Client: The site on this bacterial glutaredoxin features a loop tryptophan, right beside a proline. What does an antibody Fv need in order to fit there?

The target: MNKPSTEEIIRRQIADNPVIIYMKGSPEAPECGFSAKAIAALNTTSADLAFVNVLQAPFIRERLPKVSGWPTFPQLFVNGELIGGSDIICEMIDSGELQPLLQQATAAA

The starting design: VH: QVQLVQSGAEVKKPGASVKVSCKASGYNIDDYILSWVRQAPGQGLEWMGWIYAEPDAPNYAQKLQGRVTMTTDTSTSTAYMELRSLRSDDTAVYYCARGFTEYHPVFGLWGRGTLVTVSS VL: DIQMTQSPSSVSASVGDRVTITCRASQGIYSLLAWYQQKPGKAPKLLIYAASKLQSGVPSRFSGSGSGTDFTLTISSLQPEDFATYYCQQSFYPRPTFGGGTKVEIK

Predicted structure:
Amino acid sequence: MNKPSTEEIIRRQIADNPVIIYMKGSPEAPECGFSAKAIAALNTTSADLAFVNVLQAPFIRERLPKVSGWPTFPQLFVNGELIGGSDIICEMIDSGELQPLLQQATAAA
Amino acid sequence: QVQLVQSGAEVKKPGASVKVSCKASGYNIDDYILSWVRQAPGQGLEWMGWIYAEPDAPNYAQKLQGRVTMTTDTSTSTAYMELRSLRSDDTAVYYCARGFTEYHPVFGLWGRGTLVTVSS
Amino acid sequence: DIQMTQSPSSVSASVGDRVTITCRASQGIYSLLAWYQQKPGKAPKLLIYAASKLQSGVPSRFSGSGSGTDFTLTISSLQPEDFATYYCQQSFYPRPTFGGGTKVEIK
Repeated sequence: MNKPSTEEIIRRQIADNPVIIYMKGSPEAPECGFSAKAIAALNTTSADLAFVNVLQAPFIRERLPKVSGWPTFPQLFVNGELIGGSDIICEMIDSGELQPLLQQATAAA
Repeated sequence: QVQLVQSGAEVKKPGASVKVSCKASGYNIDDYILSWVRQAPGQGLEWMGWIYAEPDAPNYAQKLQGRVTMTTDTSTSTAYMELRSLRSDDTAVYYCARGFTEYHPVFGLWGRGTLVTVSS
Repeated sequence: DIQMTQSPSSVSASVGDRVTITCRASQGIYSLLAWYQQKPGKAPKLLIYAASKLQSGVPSRFSGSGSGTDFTLTISSLQPEDFATYYCQQSFYPRPTFGGGTKVEIK
């Protein structure tokens, strides 16, 4: 019986969800300061977010940094591309560069 | 009074290894990504890799894969960079560097550097 | 890995001159670019991050601009302490990369 690897699960989640964030907690209840900072910034954009709470998915928590090359959480992906963690999310919202990407990703649905 | 204090200069022969230390003072080393950057004499800056204490998932520059190991020791607030199978073109000043926040890859704090000379 | 190309490799200038240094990324990095100053025998010093934001304590004669692939560092009126080598660095992709450097020399 062939079960998908954790890496295959992660790649499918990213491929299937135009905007997805891997975070500690949920968008309604973030469970670390960096996840809370990222969500607060993303909430200014009205983006519809898929999410994975890595505190409830320990295999994904362990594997995602190796797949993405980013060592910490949160991690935001838009149309399959890693945007980054909390500071990059905030910086790109401040510059106005993230909002068009989010809008294009959700409009293509 | 936040600073990074590096170990002293080293002279090595080709084929040897070197382990450079970087002691963090004035902050908790586990709260930040720590990078290593080297500079050969008269040359530019070359990012070598970074380490974060949790999860333990270092990211190394592609050309150094297999030769470099970066670690931290939380009890002494010290980071280490070990470079193996040294060659003469590994002669450089080795810096440890930290970002503003725990994972922004923009280096606001630098050690003074450690000269490693590789000669026969 | 993303290549960062700086130009010129050196510039000869006098105190009071306006100095402009450019940096080009091999692919788009949005506005996530940093600039560093390095003097001989010293570690680099962060000047600018996110293309245009001045680090605390950096004089206002330094400014940065650009997004995407093309970026500029400007020193509006060069001072004696500004003779140094300047490096750009992309901060968007997980493996940061530096430009080759621009040495600003006294004329």

Consultant: All structures and binding effects here are computed, not measured. Numbering runs sequentially along each chain; binder residues carry VH or VL, and the others are the target's. Initially, VH covers Trp70, Pro71, Phe34 and Asp87, while VL meets Ile83 and the helical stretch from Ile88 to Leu101. Each variant is built on, and compared with, the best design so far.

Client: What about methionine in place of VH Tyr103, with leucine in place of VL Phe92?

Consultant: That scores below the start. Methionine still touches Phe34 and Thr72, but leucine loses the ring's contact with Ile83 and Ile88, perhaps for lack of reach. Neither replacement is isolated.

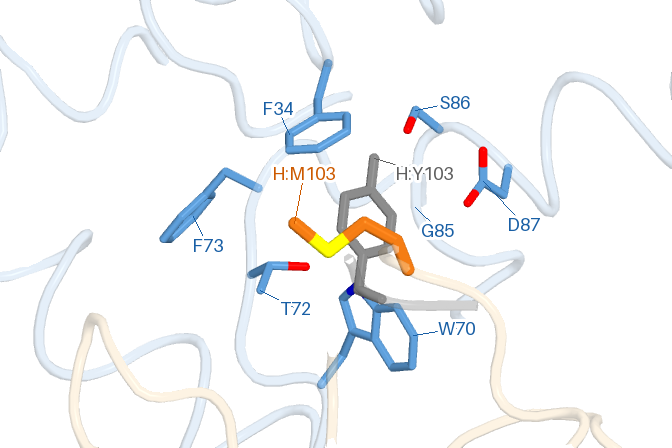
Methionine in place of VH Tyr103 near Phe34, Thr72 and Asp87, with the old side chain gray, the new orange and target residues blue. In every panel, a dashed line is a polar contact in that particular model; the text counts only contacts that most of the models share.

Client: And arginine in place of VL Phe92, alone?

Consultant: It is predicted to improve binding and is carried forward. This CDR-L3 position trades hydrophobic contact for a salt bridge with Glu81 and hydrogen bonds to the Leu82 and Ile83 backbone. A long, positive hydrogen-bond donor seems well matched to this acidic strand.

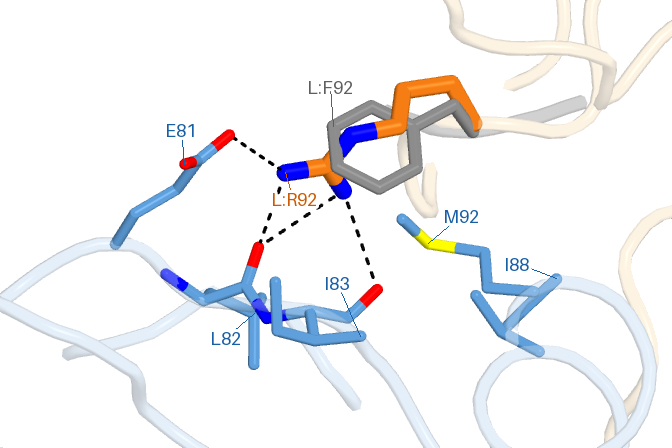
Arginine in place of VL Phe92, near Glu81, Leu82 and Ile83.

Client: Proline in place of both VH Ile33 and VL Tyr49, plus asparagine in place of VL Arg92?

Consultant: The variant scores far below the best design so far. VH Pro33 keeps Pro71 and Thr72, but the short asparagine loses arginine's strand contacts. The framework tyrosine only grazed Glu91, though proline there might strain the fold.

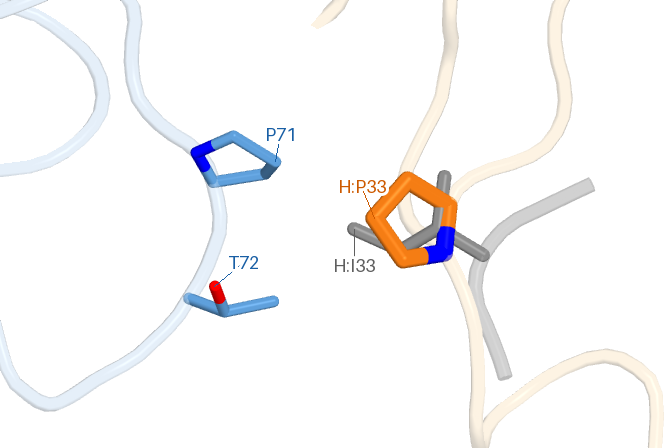
Proline in place of VH Ile33, beside Pro71 and Thr72.

Client: Methionine in place of VL Leu32?

Consultant: That is predicted to impair binding greatly. Leucine nestles against Ile88, Glu91 and Met92; methionine loses Met92. A branched, less flexible side chain may fit this helical surface better.

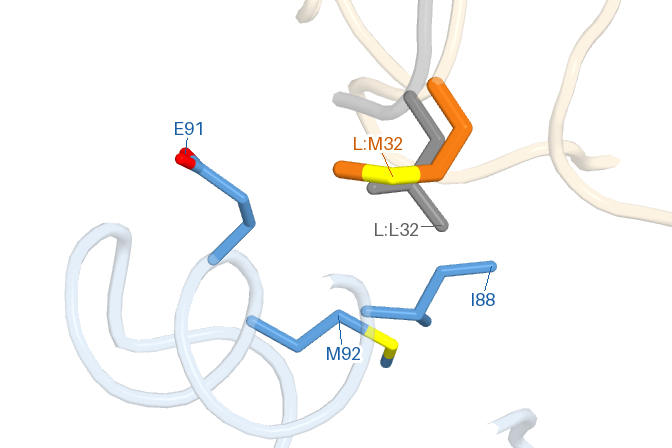
Methionine in place of VL Leu32, near Ile88, Glu91 and Met92.

Client: Aspartate in place of VH Glu102, asparagine in place of VL Ser31 and arginine in place of VL Ser91?

Consultant: Together they score far lower. Arginine gains a salt bridge with Glu91, but aspartate loses Thr72, asparagine drops serine's side-chain hydrogen bond to Glu97, and the binder shifts position.

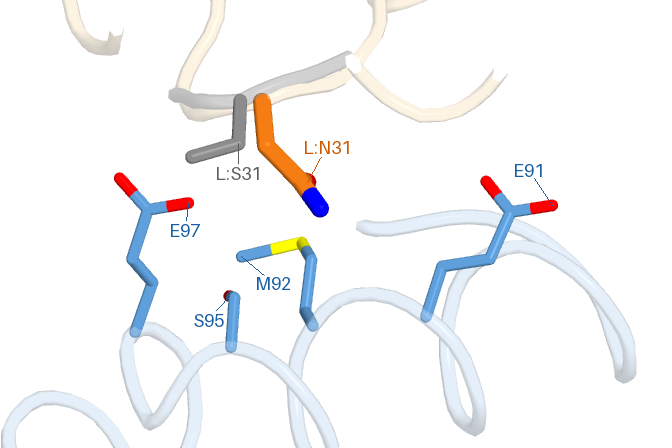
Asparagine in place of VL Ser31, near Ser95 and Glu97.

Client: Arginine in place of VH Glu102, serine in place of VH Tyr103 and alanine in place of VL Pro94?

Consultant: The variant scores about level and is not kept. Serine exchanges tyrosine's contact with Trp70, Pro71 and Thr72 for hydrogen bonds to Asp87. Arginine loses Thr72 and alanine loses Gly69, so gains and losses may cancel.

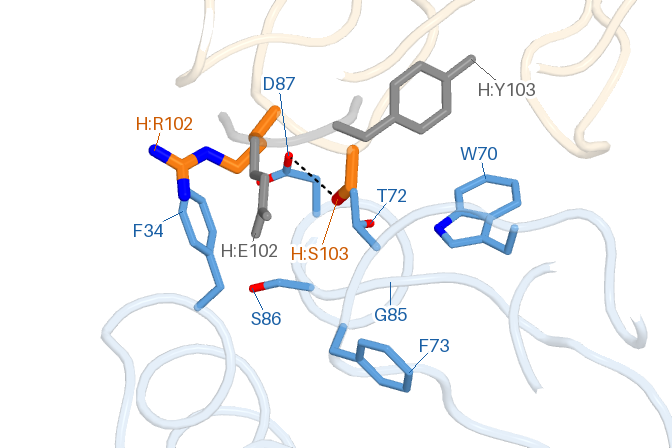
Serine in place of VH Tyr103 and arginine in place of VH Glu102, near Phe34, Trp70 and Asp87.

Client: Aspartate in place of VH Glu102, serine in place of VL Tyr49 and lysine in place of VL Arg92?

Consultant: These are predicted to impair binding. Lysine retains Glu81 and Leu82 but misses the Ile83 backbone, and serine makes no lasting contact. Aspartate hydrogen-bonds to Ser86 yet sits near Asp87, where like charges may repel.

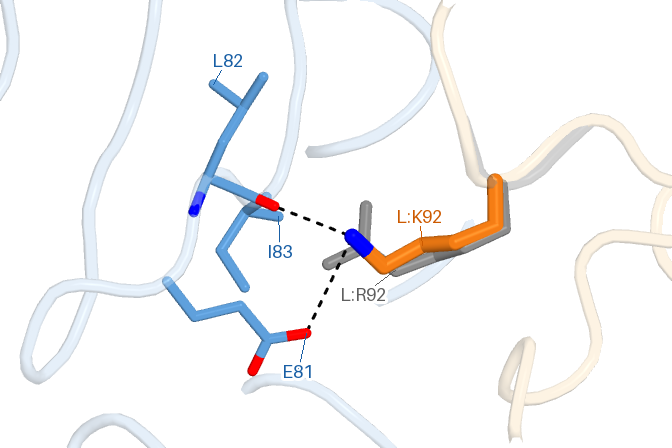
Lysine in place of VL Arg92, near Glu81, Leu82 and Ile83.

Client: Leucine in place of VL Tyr30, with proline in place of VL Ser31?

Consultant: This pair scores far lower, with no reliable placement on the target. The tyrosine lay against Met92, Glu97 and Leu101 and hydrogen-bonded to Glu81. The serine held Glu97 through side chain and backbone, and proline can donate a hydrogen bond from neither.

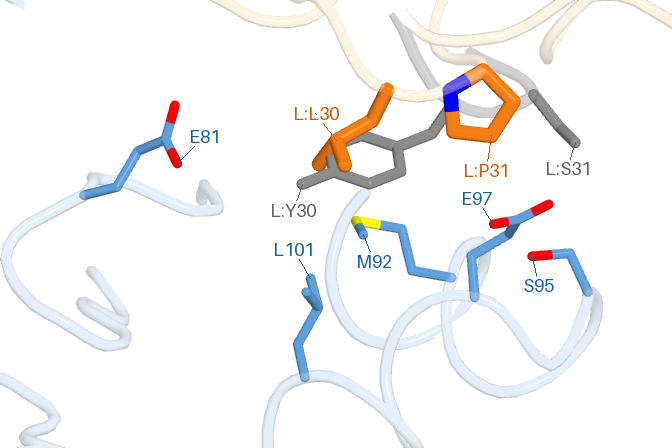
Leucine in place of VL Tyr30 and proline in place of VL Ser31, near Met92, Glu97 and Leu101.

Client: Isoleucine in place of VH Thr101?

Consultant: It scores below the best design so far. This CDR-H3 residue still touches Asp87 but loses its hydrogen bond there, along with the Phe34 contact. The carboxylate probably favors a small hydroxyl partner.

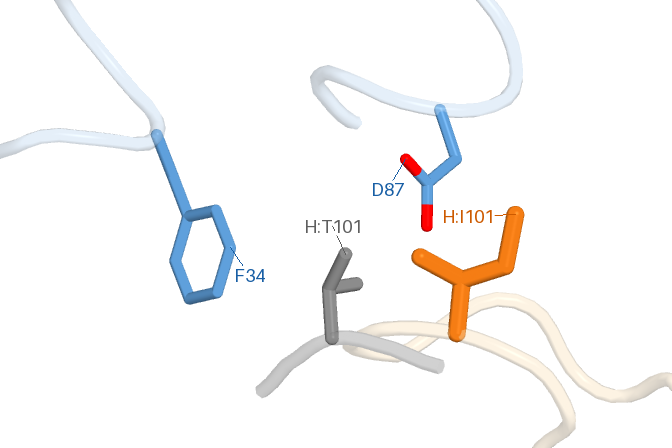
Isoleucine in place of VH Thr101, near Phe34 and Asp87.

Client: Asparagine in place of VH Thr101, with tyrosine in place of VL Arg92?

Consultant: Predicted binding is greatly impaired, and the arrangement is too uncertain to read contacts from. The threonine hydroxyl at Asp87 and the positive charge at Glu81 both go, so either could matter.

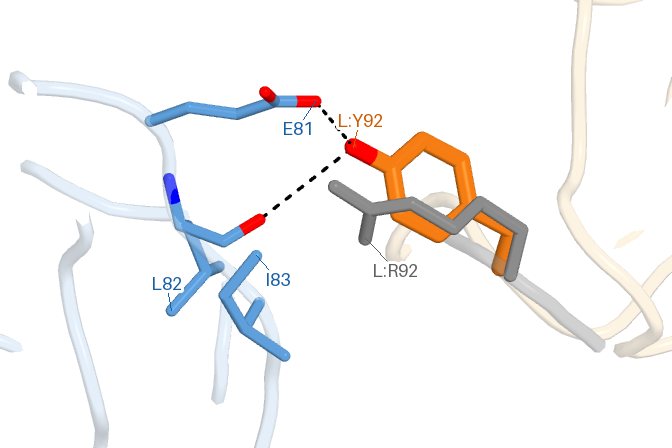
Tyrosine in place of VL Arg92, near Glu81, Leu82 and Ile83.

Client: Asparagine in place of VL Tyr30?

Consultant: That scores far lower. Asparagine only brushes Met92 and Glu97, losing Leu101 and the Glu81 hydrogen bond. This patch apparently needs the ring's breadth.

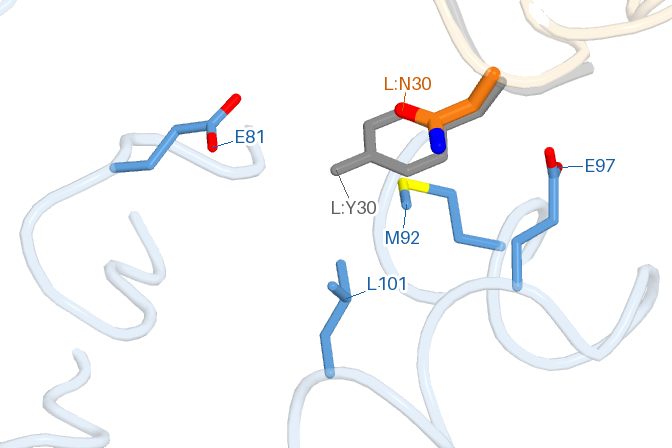
Asparagine in place of VL Tyr30, near Glu81, Met92, Glu97 and Leu101.

Client: Tyrosine in place of VH Trp50?

Consultant: Predicted binding hardly changes, and tryptophan stays. Either ring rests against Pro71, suggesting that tryptophan's extra size adds little.

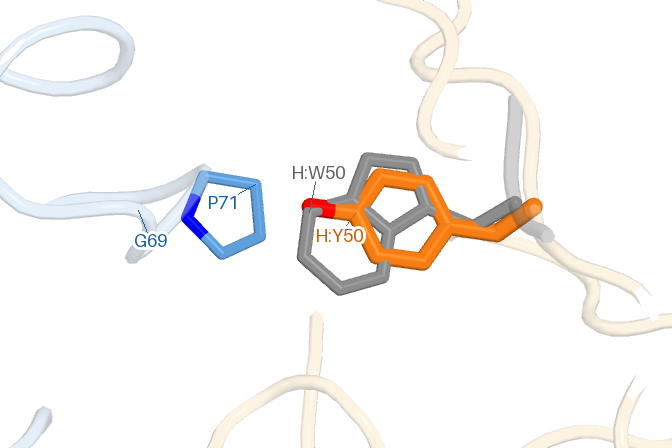
Tyrosine in place of VH Trp50, near Gly69 and Pro71.

Client: Histidine in place of VH Trp50, valine in place of VL Ser31 and aspartate in place of VL Pro94?

Consultant: The combination scores lower. Histidine keeps Pro71, and aspartate keeps Gly69 and Trp70. Valine touches Ser95 and Glu97 but lacks a hydroxyl to bond with Glu97, one plausible cost.

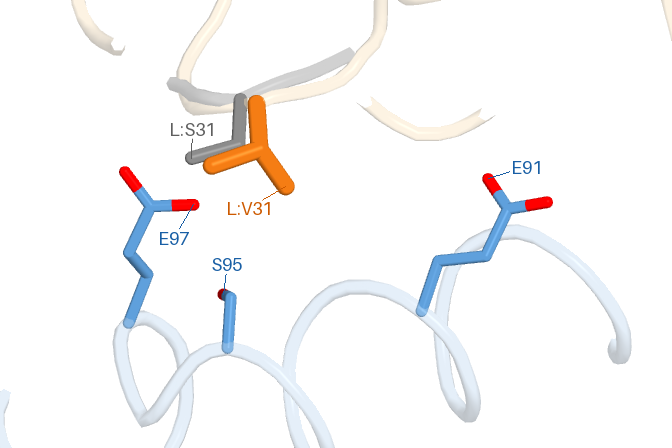
Valine in place of VL Ser31, near Ser95 and Glu97.

Client: Phenylalanine in place of VH His104, with alanine in place of VL Pro94?

Consultant: They score about the same and are not carried forward. Phenylalanine gives up histidine's hydrogen bond to Glu91 but reaches Ile88, possibly an even trade. Alanine retains Trp70 without Gly69.

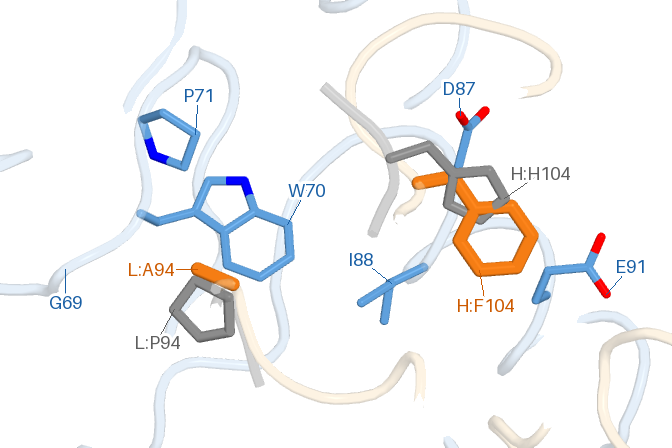
Phenylalanine in place of VH His104 and alanine in place of VL Pro94, near Trp70, Ile88 and Glu91.

Client: Asparagine in place of VH Tyr52, with alanine in place of VL Pro94?

Consultant: This scores above the best design so far, and both are kept. The CDR-H2 tyrosine only skimmed Pro71 and Thr72, whereas asparagine hydrogen-bonds to the Pro71 backbone. Alanine again holds only Trp70. The new bond may explain the gain, though neither replacement is isolated.

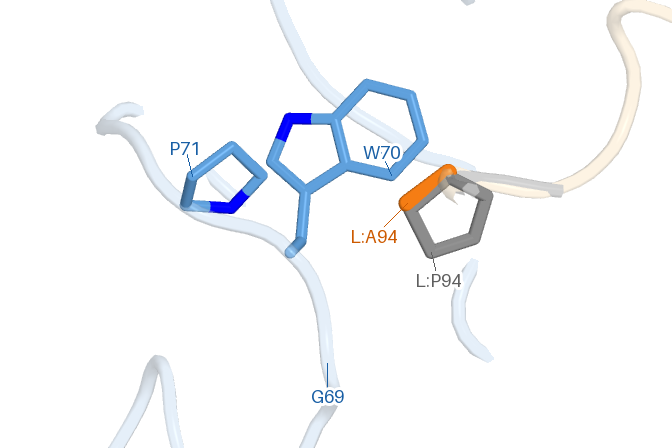
Alanine in place of VL Pro94, near Gly69, Trp70 and Pro71.

Client: Tyrosine in place of VH Asn52, asparagine in place of VH Thr101 and phenylalanine in place of VL Ser31?

Consultant: A large impairment of binding is predicted. The bond to the Pro71 backbone disappears, and VH Asn101 bonds to Asp87 but loses Phe34. Phenylalanine touches Ser95 and Glu97 but forfeits serine's side-chain hydrogen bond.

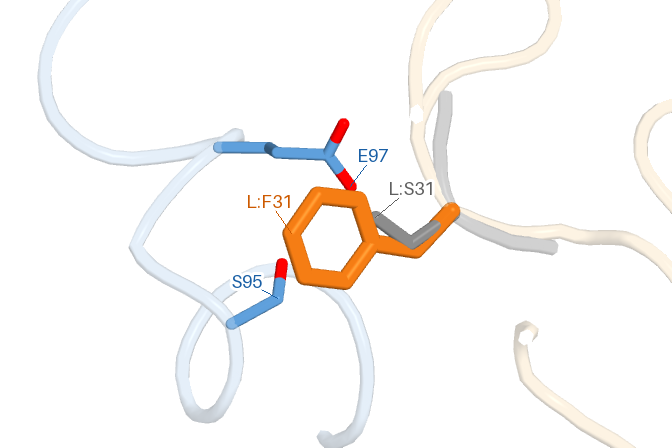
Phenylalanine in place of VL Ser31, near Ser95 and Glu97.

Client: Tyrosine in place of VH His104, with isoleucine in place of VL Ala94?

Consultant: The variant scores far lower. Tyrosine adds Ile88 but loses the Glu91 hydrogen bond, and isoleucine regains Gly69. Phenylalanine lost that same bond in a variant that held level, so these contacts don't explain the drop.

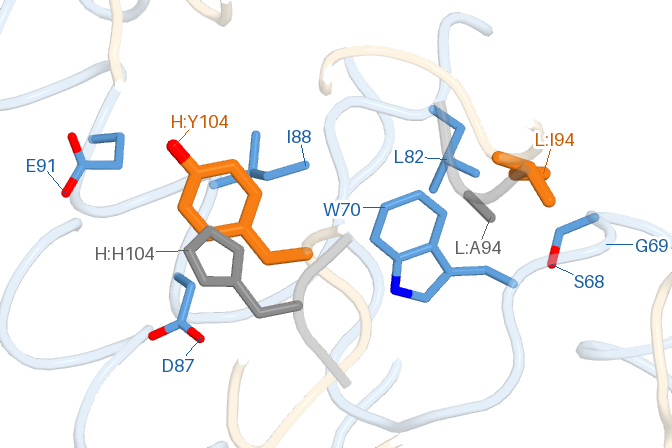
Tyrosine in place of VH His104 and isoleucine in place of VL Ala94, near Gly69, Trp70 and Glu91.

Client: Valine in place of VH Ile33, serine in place of VH Thr101 and histidine in place of VH Glu102?

Consultant: They are predicted to improve binding and are carried forward. Valine keeps Pro71 without Thr72, and serine preserves the Phe34 contact and Asp87 hydrogen bond. Histidine touches Phe34 and Thr72 as glutamate did. Removing negative charge near Asp87 may help, but the credit cannot be divided.

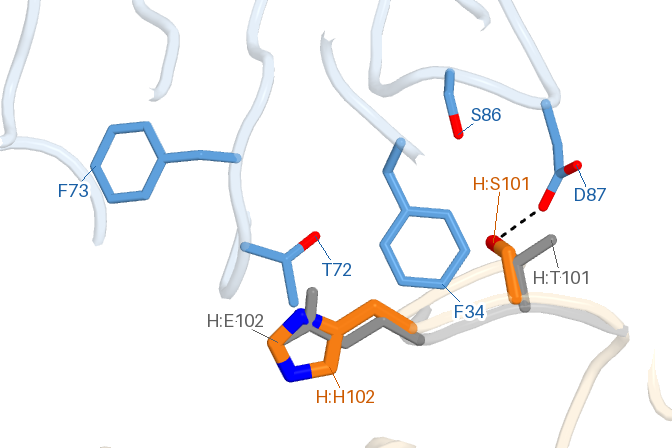
Serine in place of VH Thr101 and histidine in place of VH Glu102, near Phe34, Thr72 and Asp87.

Client: Which design comes out best overall?

Consultant: That one, which scores far above the start and has a confidently predicted interface. Its replacements are VH Val33, Asn52, Ser101 and His102, and VL Arg92 and Ala94.

The final design: VH: QVQLVQSGAEVKKPGASVKVSCKASGYNIDDYVLSWVRQAPGQGLEWMGWINAEPDAPNYAQKLQGRVTMTTDTSTSTAYMELRSLRSDDTAVYYCARGFSHYHPVFGLWGRGTLVTVSS VL: DIQMTQSPSSVSASVGDRVTITCRASQGIYSLLAWYQQKPGKAPKLLIYAASKLQSGVPSRFSGSGSGTDFTLTISSLQPEDFATYYCQQSRYARPTFGGGTKVEIK

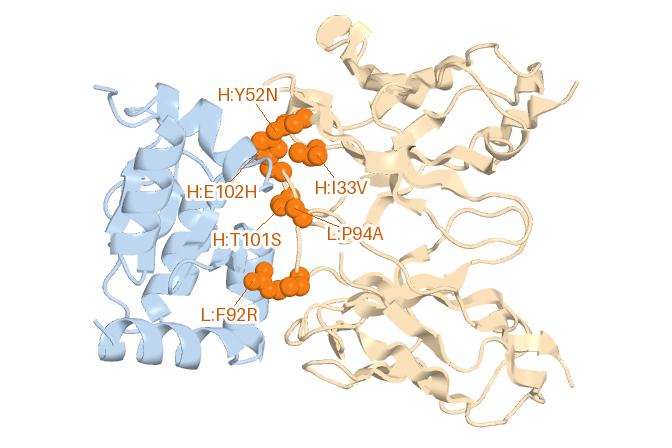
The final complex, with the target pale blue, the binder pale orange and side chains that differ from the start as orange spheres.

Client: So what does this target want?

Consultant: The predictions favor hydrogen-bond donors facing its acidic residues, with close-fitting nonpolar contact between. The clearest evidence is for VL Arg92 at Glu81 and the strand backbone, the VL Tyr30 ring over Met92 and Leu101, branched VL Leu32 against Ile88 and Met92, and a small hydroxyl at VH 101 for Asp87.

Combined replacements suggest, less firmly, VL Ser31 for Glu97, VH Asn52 for the Pro71 backbone and histidine at VH 102 beside Phe34. VH 50 accepts tryptophan or tyrosine against Pro71, while VH Tyr103 and VL Ala94 cover Trp70.

The predictions argue against shrinking VL Tyr30, methionine at VL 32 and a hydrophobic side chain at VH 101. Every variant that replaces VL Ser31 or VL Arg92, or puts aspartate at VH 102, also scores lower, although always alongside other replacements.